Nanobody edits against a bacterial type III secretion protein

The helical site on this bacterial type III secretion protein mixes small alanine and threonine side chains with acidic and basic ones. A binder has to cover that modest nonpolar surface while accommodating charges of both signs.

Target sequence: MYDAVTAEMIDAIDSVKTLADQPTDQRRKLGEAALGLERLATDIASQAVKLADPMLRQSATTVADGLTAAAQLCRSTIDA

Starting nanobody (VHH): QLQLVESGGGLVQPGGSLRLSCAASGFPFRFFSMAWVRQPHGKGLEYIATIRPGFGGTWYSDSVKGRFTISRDNAKNTLYLQMNSLKPEDTAMYYCARLDPYSDEGEIDYKGQGTQVTVSS

This is the structural model for those sequences.
Amino acid sequence: MYDAVTAEMIDAIDSVKTLADQPTDQRRKLGEAALGLERLATDIASQAVKLADPMLRQSATTVADGLTAAAQLCRSTIDA
Amino acid sequence: QLQLVESGGGLVQPGGSLRLSCAASGFPFRFFSMAWVRQPHGKGLEYIATIRPGFGGTWYSDSVKGRFTISRDNAKNTLYLQMNSLKPEDTAMYYCARLDPYSDEGEIDYKGQGTQVTVSS
């Protein structure tokens, strides 16, 4: 289920770590991070509906909610 | 079962307003990008508005920007299109669509049956 952590997502995480390095490049990387987080959340949620265990399904959905919120935070930071 | 059911279409005079609704079921709605698309009679599909998951950004085609507002209520699994200042050129079948999360170009992976909007005197 969580083997969908992609090179795009790993790259997005690395981009957050270097936000202070280059302001213009930081906006682009933060936008890429937001997109990656959003897609990961969608993928996790789509797979979670196939889980038979309700507690595992709820846990996966909660992770997806957190990723969606993180993506929104990234986009809000760009707009600030 | 995945379903998208549009409602709220009808006949309206130029300058009028309509609000379209789309009830979604069978998938985790709040995590999907969604769109309204329309098809004027005898013409192809036109993407008119999209909305990201959560409370994310929206996009509008130039033909509707400033007049139409896409919104979503994730608690009710419902997508909305508020259409103001309607013109005869807005006459079309309007479809609620789910966008493919695996497509970089925002391709539709499911489209509802549609609701007809007719703007005429």
């Amino acid at each position: 289920m969580y083997d969908a952590v992609t090179a795009e997502m790993i790259d997005a995480i690395d981009s957050v770590k270097t936000l202070a390095d280059q302001p213009t490049d930081q906006r682009r990387k933060l936008g890429e991070a937001a997109l990656g987080l959003e897609r990961l959340a969608t993928d996790i949620a789509s797979q979670a509906v196939k889980l038979a265990d309700p507690m595992l399904r709820q846990s996966a959905t909660t992770v997806a909610d957190g990723l969606t919120a993180a993506a929104q935070l990234c986009r809000s930071t760009i707009d600030a | 079962q995945l379903q998208l059911v549009e409602s709220g279409g009808g006949l309206v005079q130029p300058g009028g307003s309509l609000r379209l609704s789309c009830a979604a079921s069978g998938f985790p709605f709040r995590f999907f990008s969604m769109a309204w698309v329309r098809q004027p009679h005898g013409k192809g599909l036109e993407y008119i508005a999209t909305i990201r998951p959560g409370f994310g950004g929206t996009w509008y085609s130039d033909s509707v920007k400033g007049r139409f507002t896409i919104s979503r209520d994730n608690a009710k699994n419902t997508l909305y299109l508020q259409m103001n200042s309607l013109k005869p050129e807005d006459t079309a079948m309007y479809y609620c669509a789910r966008l493919d999360p695996y497509s970089d170009e925002g391709e539709i992976d499911y489209k509802g049956q549609g609701t007809q909007v007719t703007v005429s005197s």

All structures and effects described here were computed by a predictive model, not measured. Numbering is sequential along each chain and follows no antibody scheme. Each round edited the best design so far and was compared with it.

The first round tried Phe31Ile. The binder's Phe31 lay against target Ala45, Thr61, Ala64 and Asp65 and made a backbone hydrogen bond with Thr42. The predicted effect on affinity was strongly detrimental, and the edit was dropped. No reliable binding pose emerged. A shorter, branched side chain probably could not cover the patch spanned by the ring.

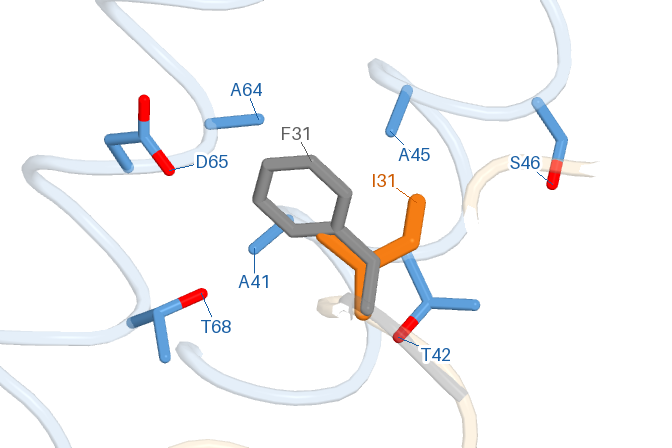
Phe31Ile near target Thr42, Ala45, Ala64 and Asp65, with the old side chain in gray, the new in orange and target residues in blue. These views use one predicted model apiece and draw its polar contacts as dashes; the description keeps to bonds found in a majority of the models.

Arg52Gln replaced an arginine that formed a salt bridge with target Glu38 and rested against the like-charged Arg75. With glutamine, the modelled complex was much weaker and its arrangement uncertain, so arginine stayed. Losing the salt bridge apparently outweighed any relief from repulsion.

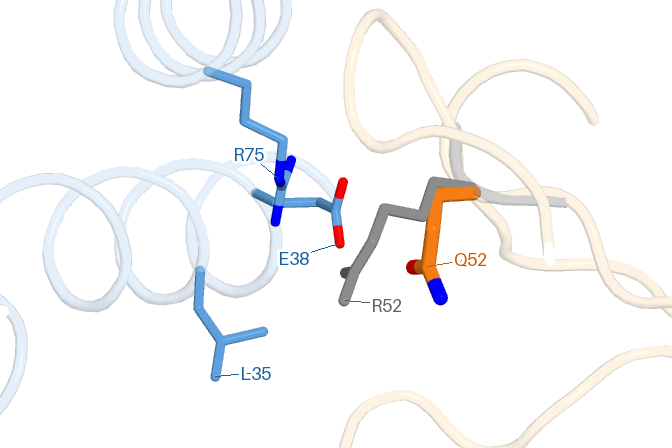
Arg52Gln beside target Leu35, Glu38 and Arg75.

Phe32Asp changed a ring that sat against target Thr42. What it did was sharply reduce predicted binding, and it was discarded. The binder could not be placed reliably, perhaps because a carboxylate offers little packing surface and is costly to remove from water.

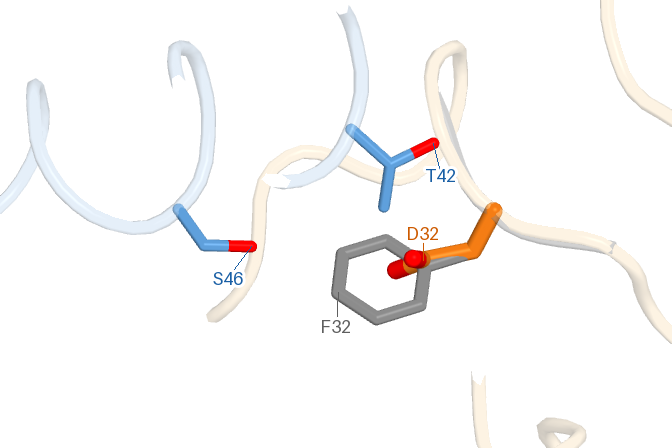
Phe32Asp with target Thr42 and Ser46.

Gly54Ala added a methyl group where glycine only grazed target Thr68. The expected effect on affinity was detrimental, and glycine was retained. There was no dependable pose to explain this, although glycine allows loop conformations that alanine disfavors.

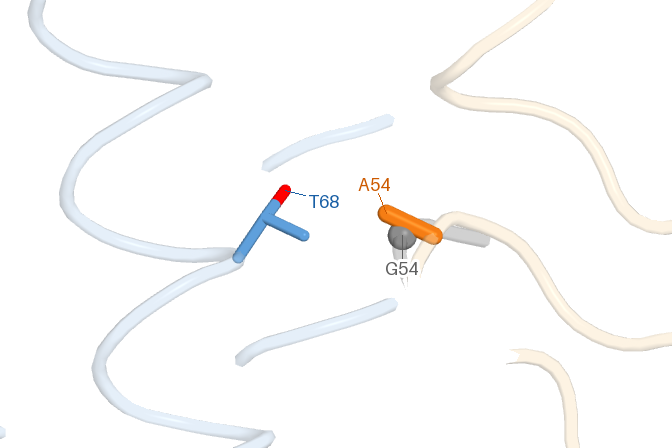
Gly54Ala next to target Thr68.

Tyr102His altered a residue that both leaned on target Asp43 and hydrogen-bonded to it. The predicted complex became tighter, making this the best design so far. Histidine kept the hydrogen bond with less packing. The smaller ring may have presented its donor more comfortably, but the contacts alone did not explain the gain.

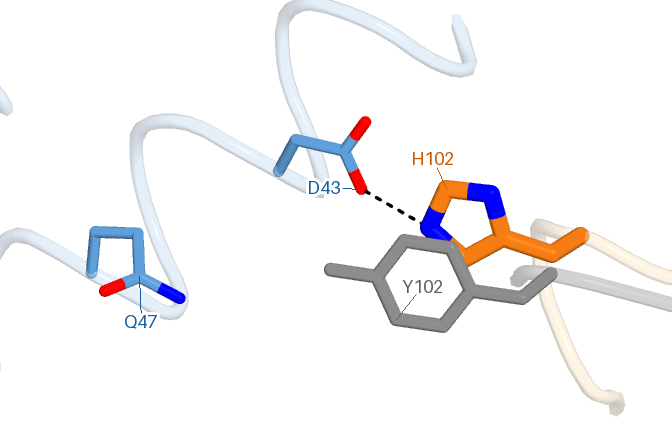
Tyr102His with target Asp43 and Gln47.

Gly54Ala was then tried with His102 in place, again replacing the glycine at the edge of target Thr68. It reduced computed binding and was set aside. Alanine only brushed target Thr68 and Gln72. The two tests together suggested that the methyl group disturbed the loop without adding useful contact.

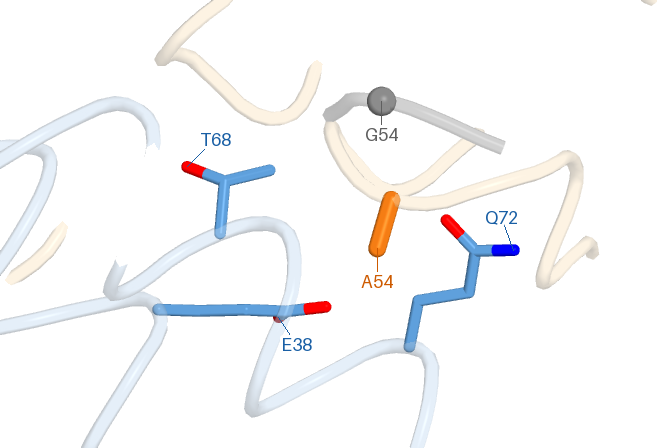
Gly54Ala among target Glu38, Thr68 and Gln72.

Pro53Ala removed a ring that touched target Glu38. Its predicted effect on affinity was unfavorable, so it was not kept. No trustworthy pose resulted. The cost may have come from alanine's smaller nonpolar surface or a looser loop.

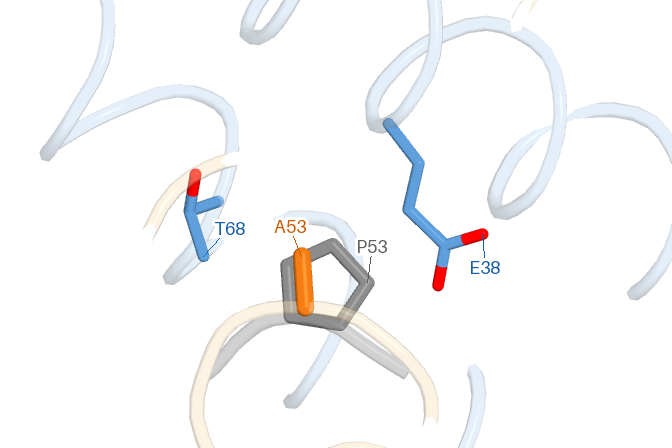
Pro53Ala near target Glu38 and Thr68.

Arg52Lys exchanged one positive side chain for another at the salt bridge with target Glu38, beside Arg75. The modelled complex was weaker, and arginine remained. The variant's pose was uncertain, but charge alone seemed insufficient. Arginine's reach and its flat guanidinium group, which can donate several hydrogen bonds, probably mattered too.

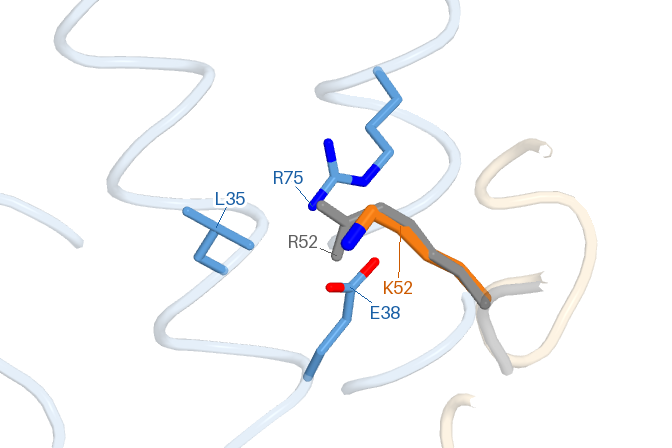
Arg52Lys with target Leu35, Glu38 and Arg75.

Arg30Thr replaced the binder's salt-bridge partner for target Asp65. The edit cut predicted binding severely and was rejected. It gave no convincing pose, plausibly because a short, neutral side chain could neither reach the aspartate nor balance its charge.

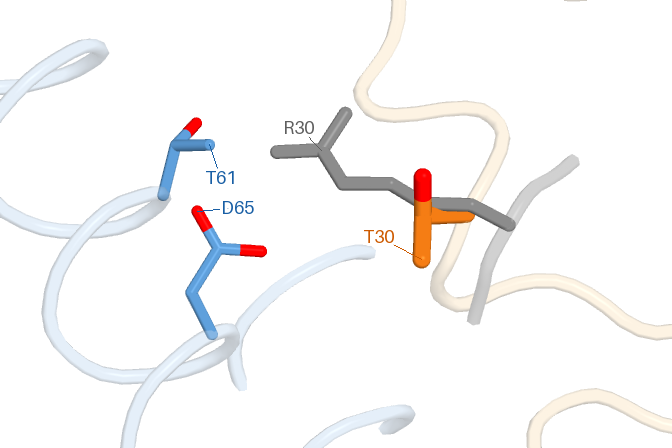
Arg30Thr beside target Thr61 and Asp65.

Phe55Tyr added a hydroxyl to a ring resting on target Gln72. The computed effect on affinity was beneficial, and Tyr55 joined His102 in the best design so far. The packing gave way to a backbone hydrogen bond with Gln72, suggesting that a more polar contact suited this part of the site.

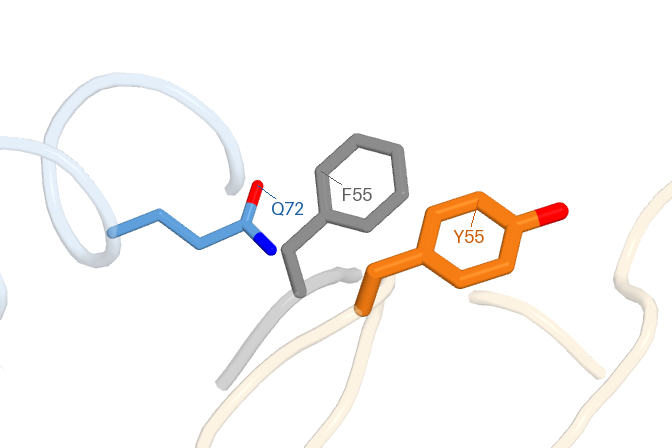
Phe55Tyr next to target Gln72.

Arg30Tyr put an aromatic ring in place of the arginine paired with target Asp65. The complex was predicted to be far weaker, and the edit was dropped. Its geometry could not be assigned with confidence. Since neither threonine nor tyrosine could stand in, this position probably needed a positive charge more than bulk or a hydroxyl.

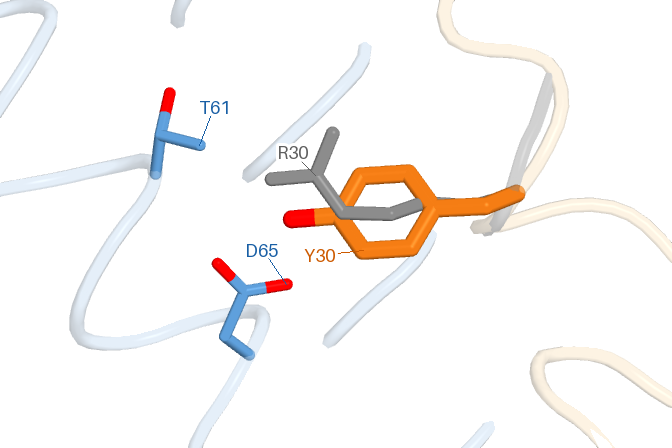
Arg30Tyr with target Thr61 and Asp65.

Phe32Trp/Pro53Leu changed two binder residues together, the first touching target Thr42 and the second Glu38. The pair greatly boosted predicted binding, and both edits were carried forward. Trp32 still lay on target Thr42 and added a hydrogen bond to Ser46, while Leu53 stayed against target Glu38. Binder Pro28 also gained contact with target Ser46, and binder Pro101 with target Arg39. The indole's NH donor and leucine's larger surface may have seated the loops more closely, but neither edit was tested alone, so the credit could not be divided.

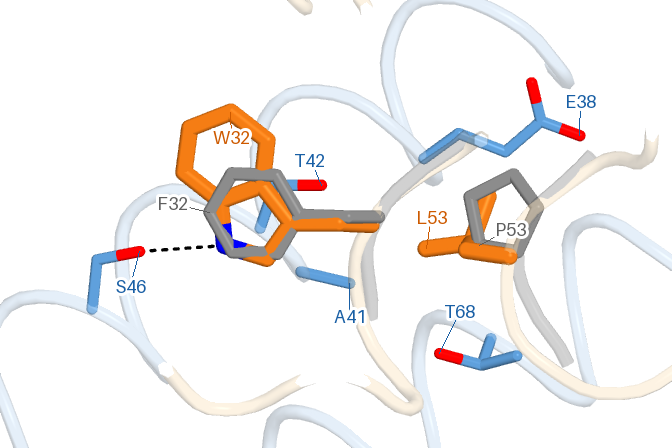
Phe32Trp/Pro53Leu among target Glu38, Ala41, Thr42, Ser46 and Thr68.

Leu53Phe enlarged the new side chain against target Glu38. The expected effect on affinity was strongly detrimental, so leucine stayed. Phenylalanine touched both Glu38 and Thr68, but binder Arg52 and Pro101 lost their packing against target Arg75 and Arg39, respectively. The rigid ring probably gained its local contact at the expense of the wider fit.

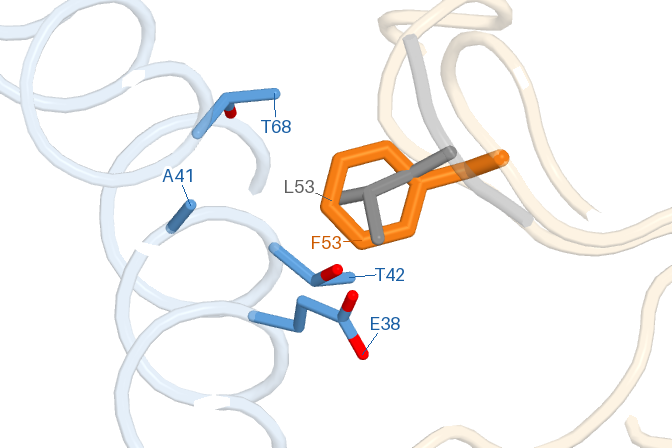
Leu53Phe near target Glu38, Ala41, Thr42 and Thr68.

Phe31Tyr added a hydroxyl to the ring covering target Ala45, Thr61, Ala64 and Asp65. The modelled complex was weaker, and phenylalanine was kept. Tyrosine preserved the backbone bond with target Thr42 and gained a hydrogen bond to Asp65, but no longer packed against Thr61. The new bond may not have repaid that loss and the cost of stripping water from the hydroxyl.

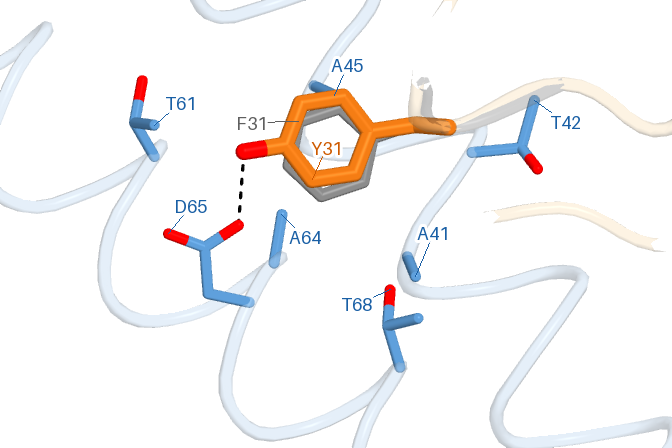
Phe31Tyr with target Thr42, Ala45, Thr61, Ala64 and Asp65.

Pro101Leu replaced a proline that nestled against target Arg39 and Thr42 and shared a backbone hydrogen bond with Arg39. It lowered computed binding by a large margin and was discarded. Leucine kept that bond but packed against target Leu35 instead, and the binder shifted. Binder Pro28 lost its packing and Trp32 its hydrogen bond at target Ser46, while Arg52 no longer rested on target Arg75. Proline's compact ring probably helped hold the whole interface in register.

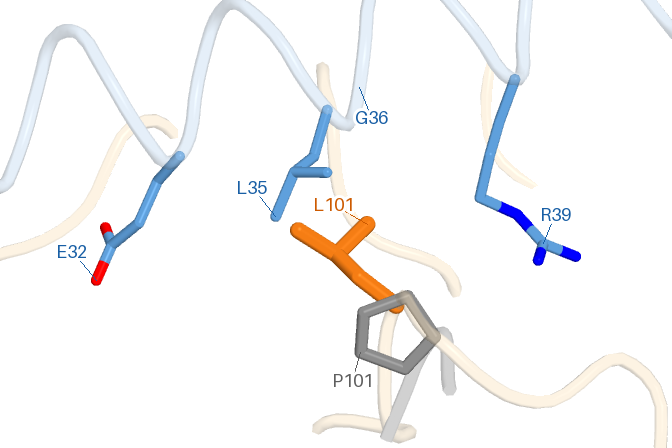
Pro101Leu near target Glu32, Leu35, Gly36 and Arg39.

Gly56Tyr/Asp104Gln changed a glycine that skimmed target Gln72 and an aspartate that formed a salt bridge with target Arg39. The predicted effect on affinity was detrimental, and neither edit was adopted. Tyr56 found no consistent partner, and Gln104 made only faint contact with Arg39. The missing salt bridge was a plausible cause, although the round did not separate the two edits.

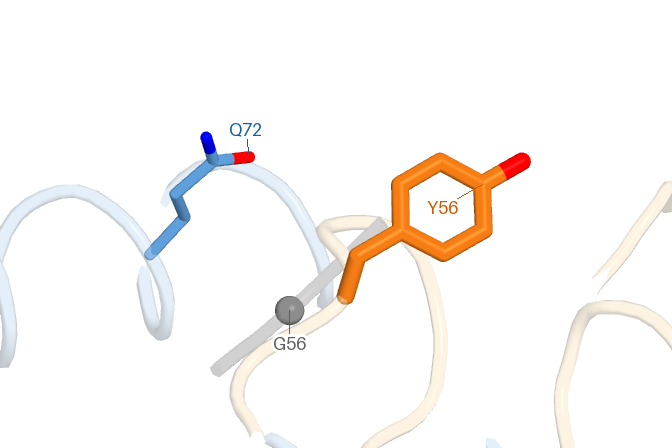
Gly56Tyr beside target Gln72.

Arg52Asp reversed the charge of the residue that paired with target Glu38 and lay against Arg75. The computed complex was much weaker, and arginine was retained. Aspartate placed a negative charge near Glu38, presumably turning attraction into repulsion. This fitted the other edits at this position, where lysine cost less than neutral glutamine.

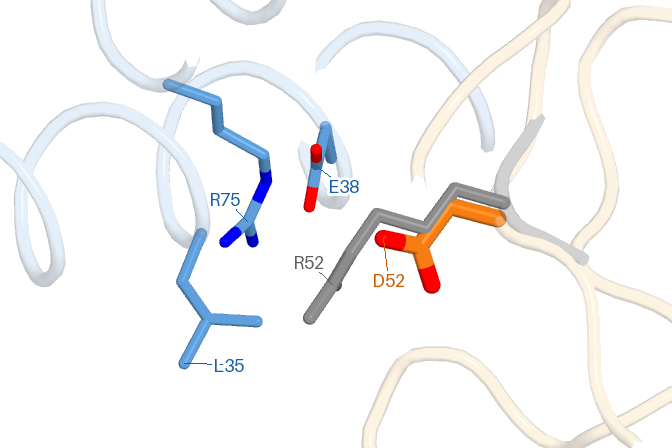
Arg52Asp with target Leu35, Glu38 and Arg75.

The best design overall carried Phe32Trp/Pro53Leu/Phe55Tyr/Tyr102His. It was predicted to bind far better than the starting nanobody, and its interface was modelled with confidence.

Final sequence: QLQLVESGGGLVQPGGSLRLSCAASGFPFRFWSMAWVRQPHGKGLEYIATIRLGYGGTWYSDSVKGRFTISRDNAKNTLYLQMNSLKPEDTAMYYCARLDPHSDEGEIDYKGQGTQVTVSS

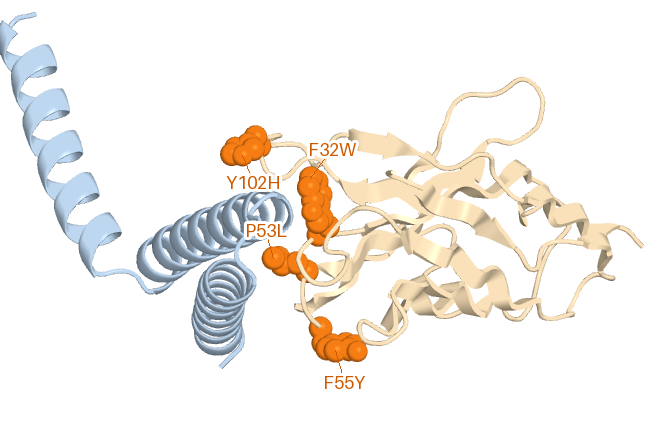
The whole final complex, with the target in pale blue, the binder in pale orange and side chains that differ from the start as orange spheres.

The predictions favored a binder with an aromatic center flanked by matched charges. Phenylalanine at binder position 31 covered the target's Ala45, Thr61 and Ala64 patch, while arginines at binder positions 30 and 52 paired with target Asp65 and Glu38. Binder Asp104 paired with target Arg39, though its contribution was never isolated. Tryptophan at binder position 32 and leucine at 53 were favored as a pair, along with proline at 101 and a histidine at 102 that bonded to target Asp43. Tyrosine was preferred at binder position 55, although its bond with target Gln72 was not among the final contacts.

The changes to avoid in the binder were replacing either arginine, putting isoleucine or tyrosine at 31 or an acid at 32, using alanine or phenylalanine at 53, and enlarging Gly54 or Pro101. An extra local contact was not favored when it came at the expense of the existing fit.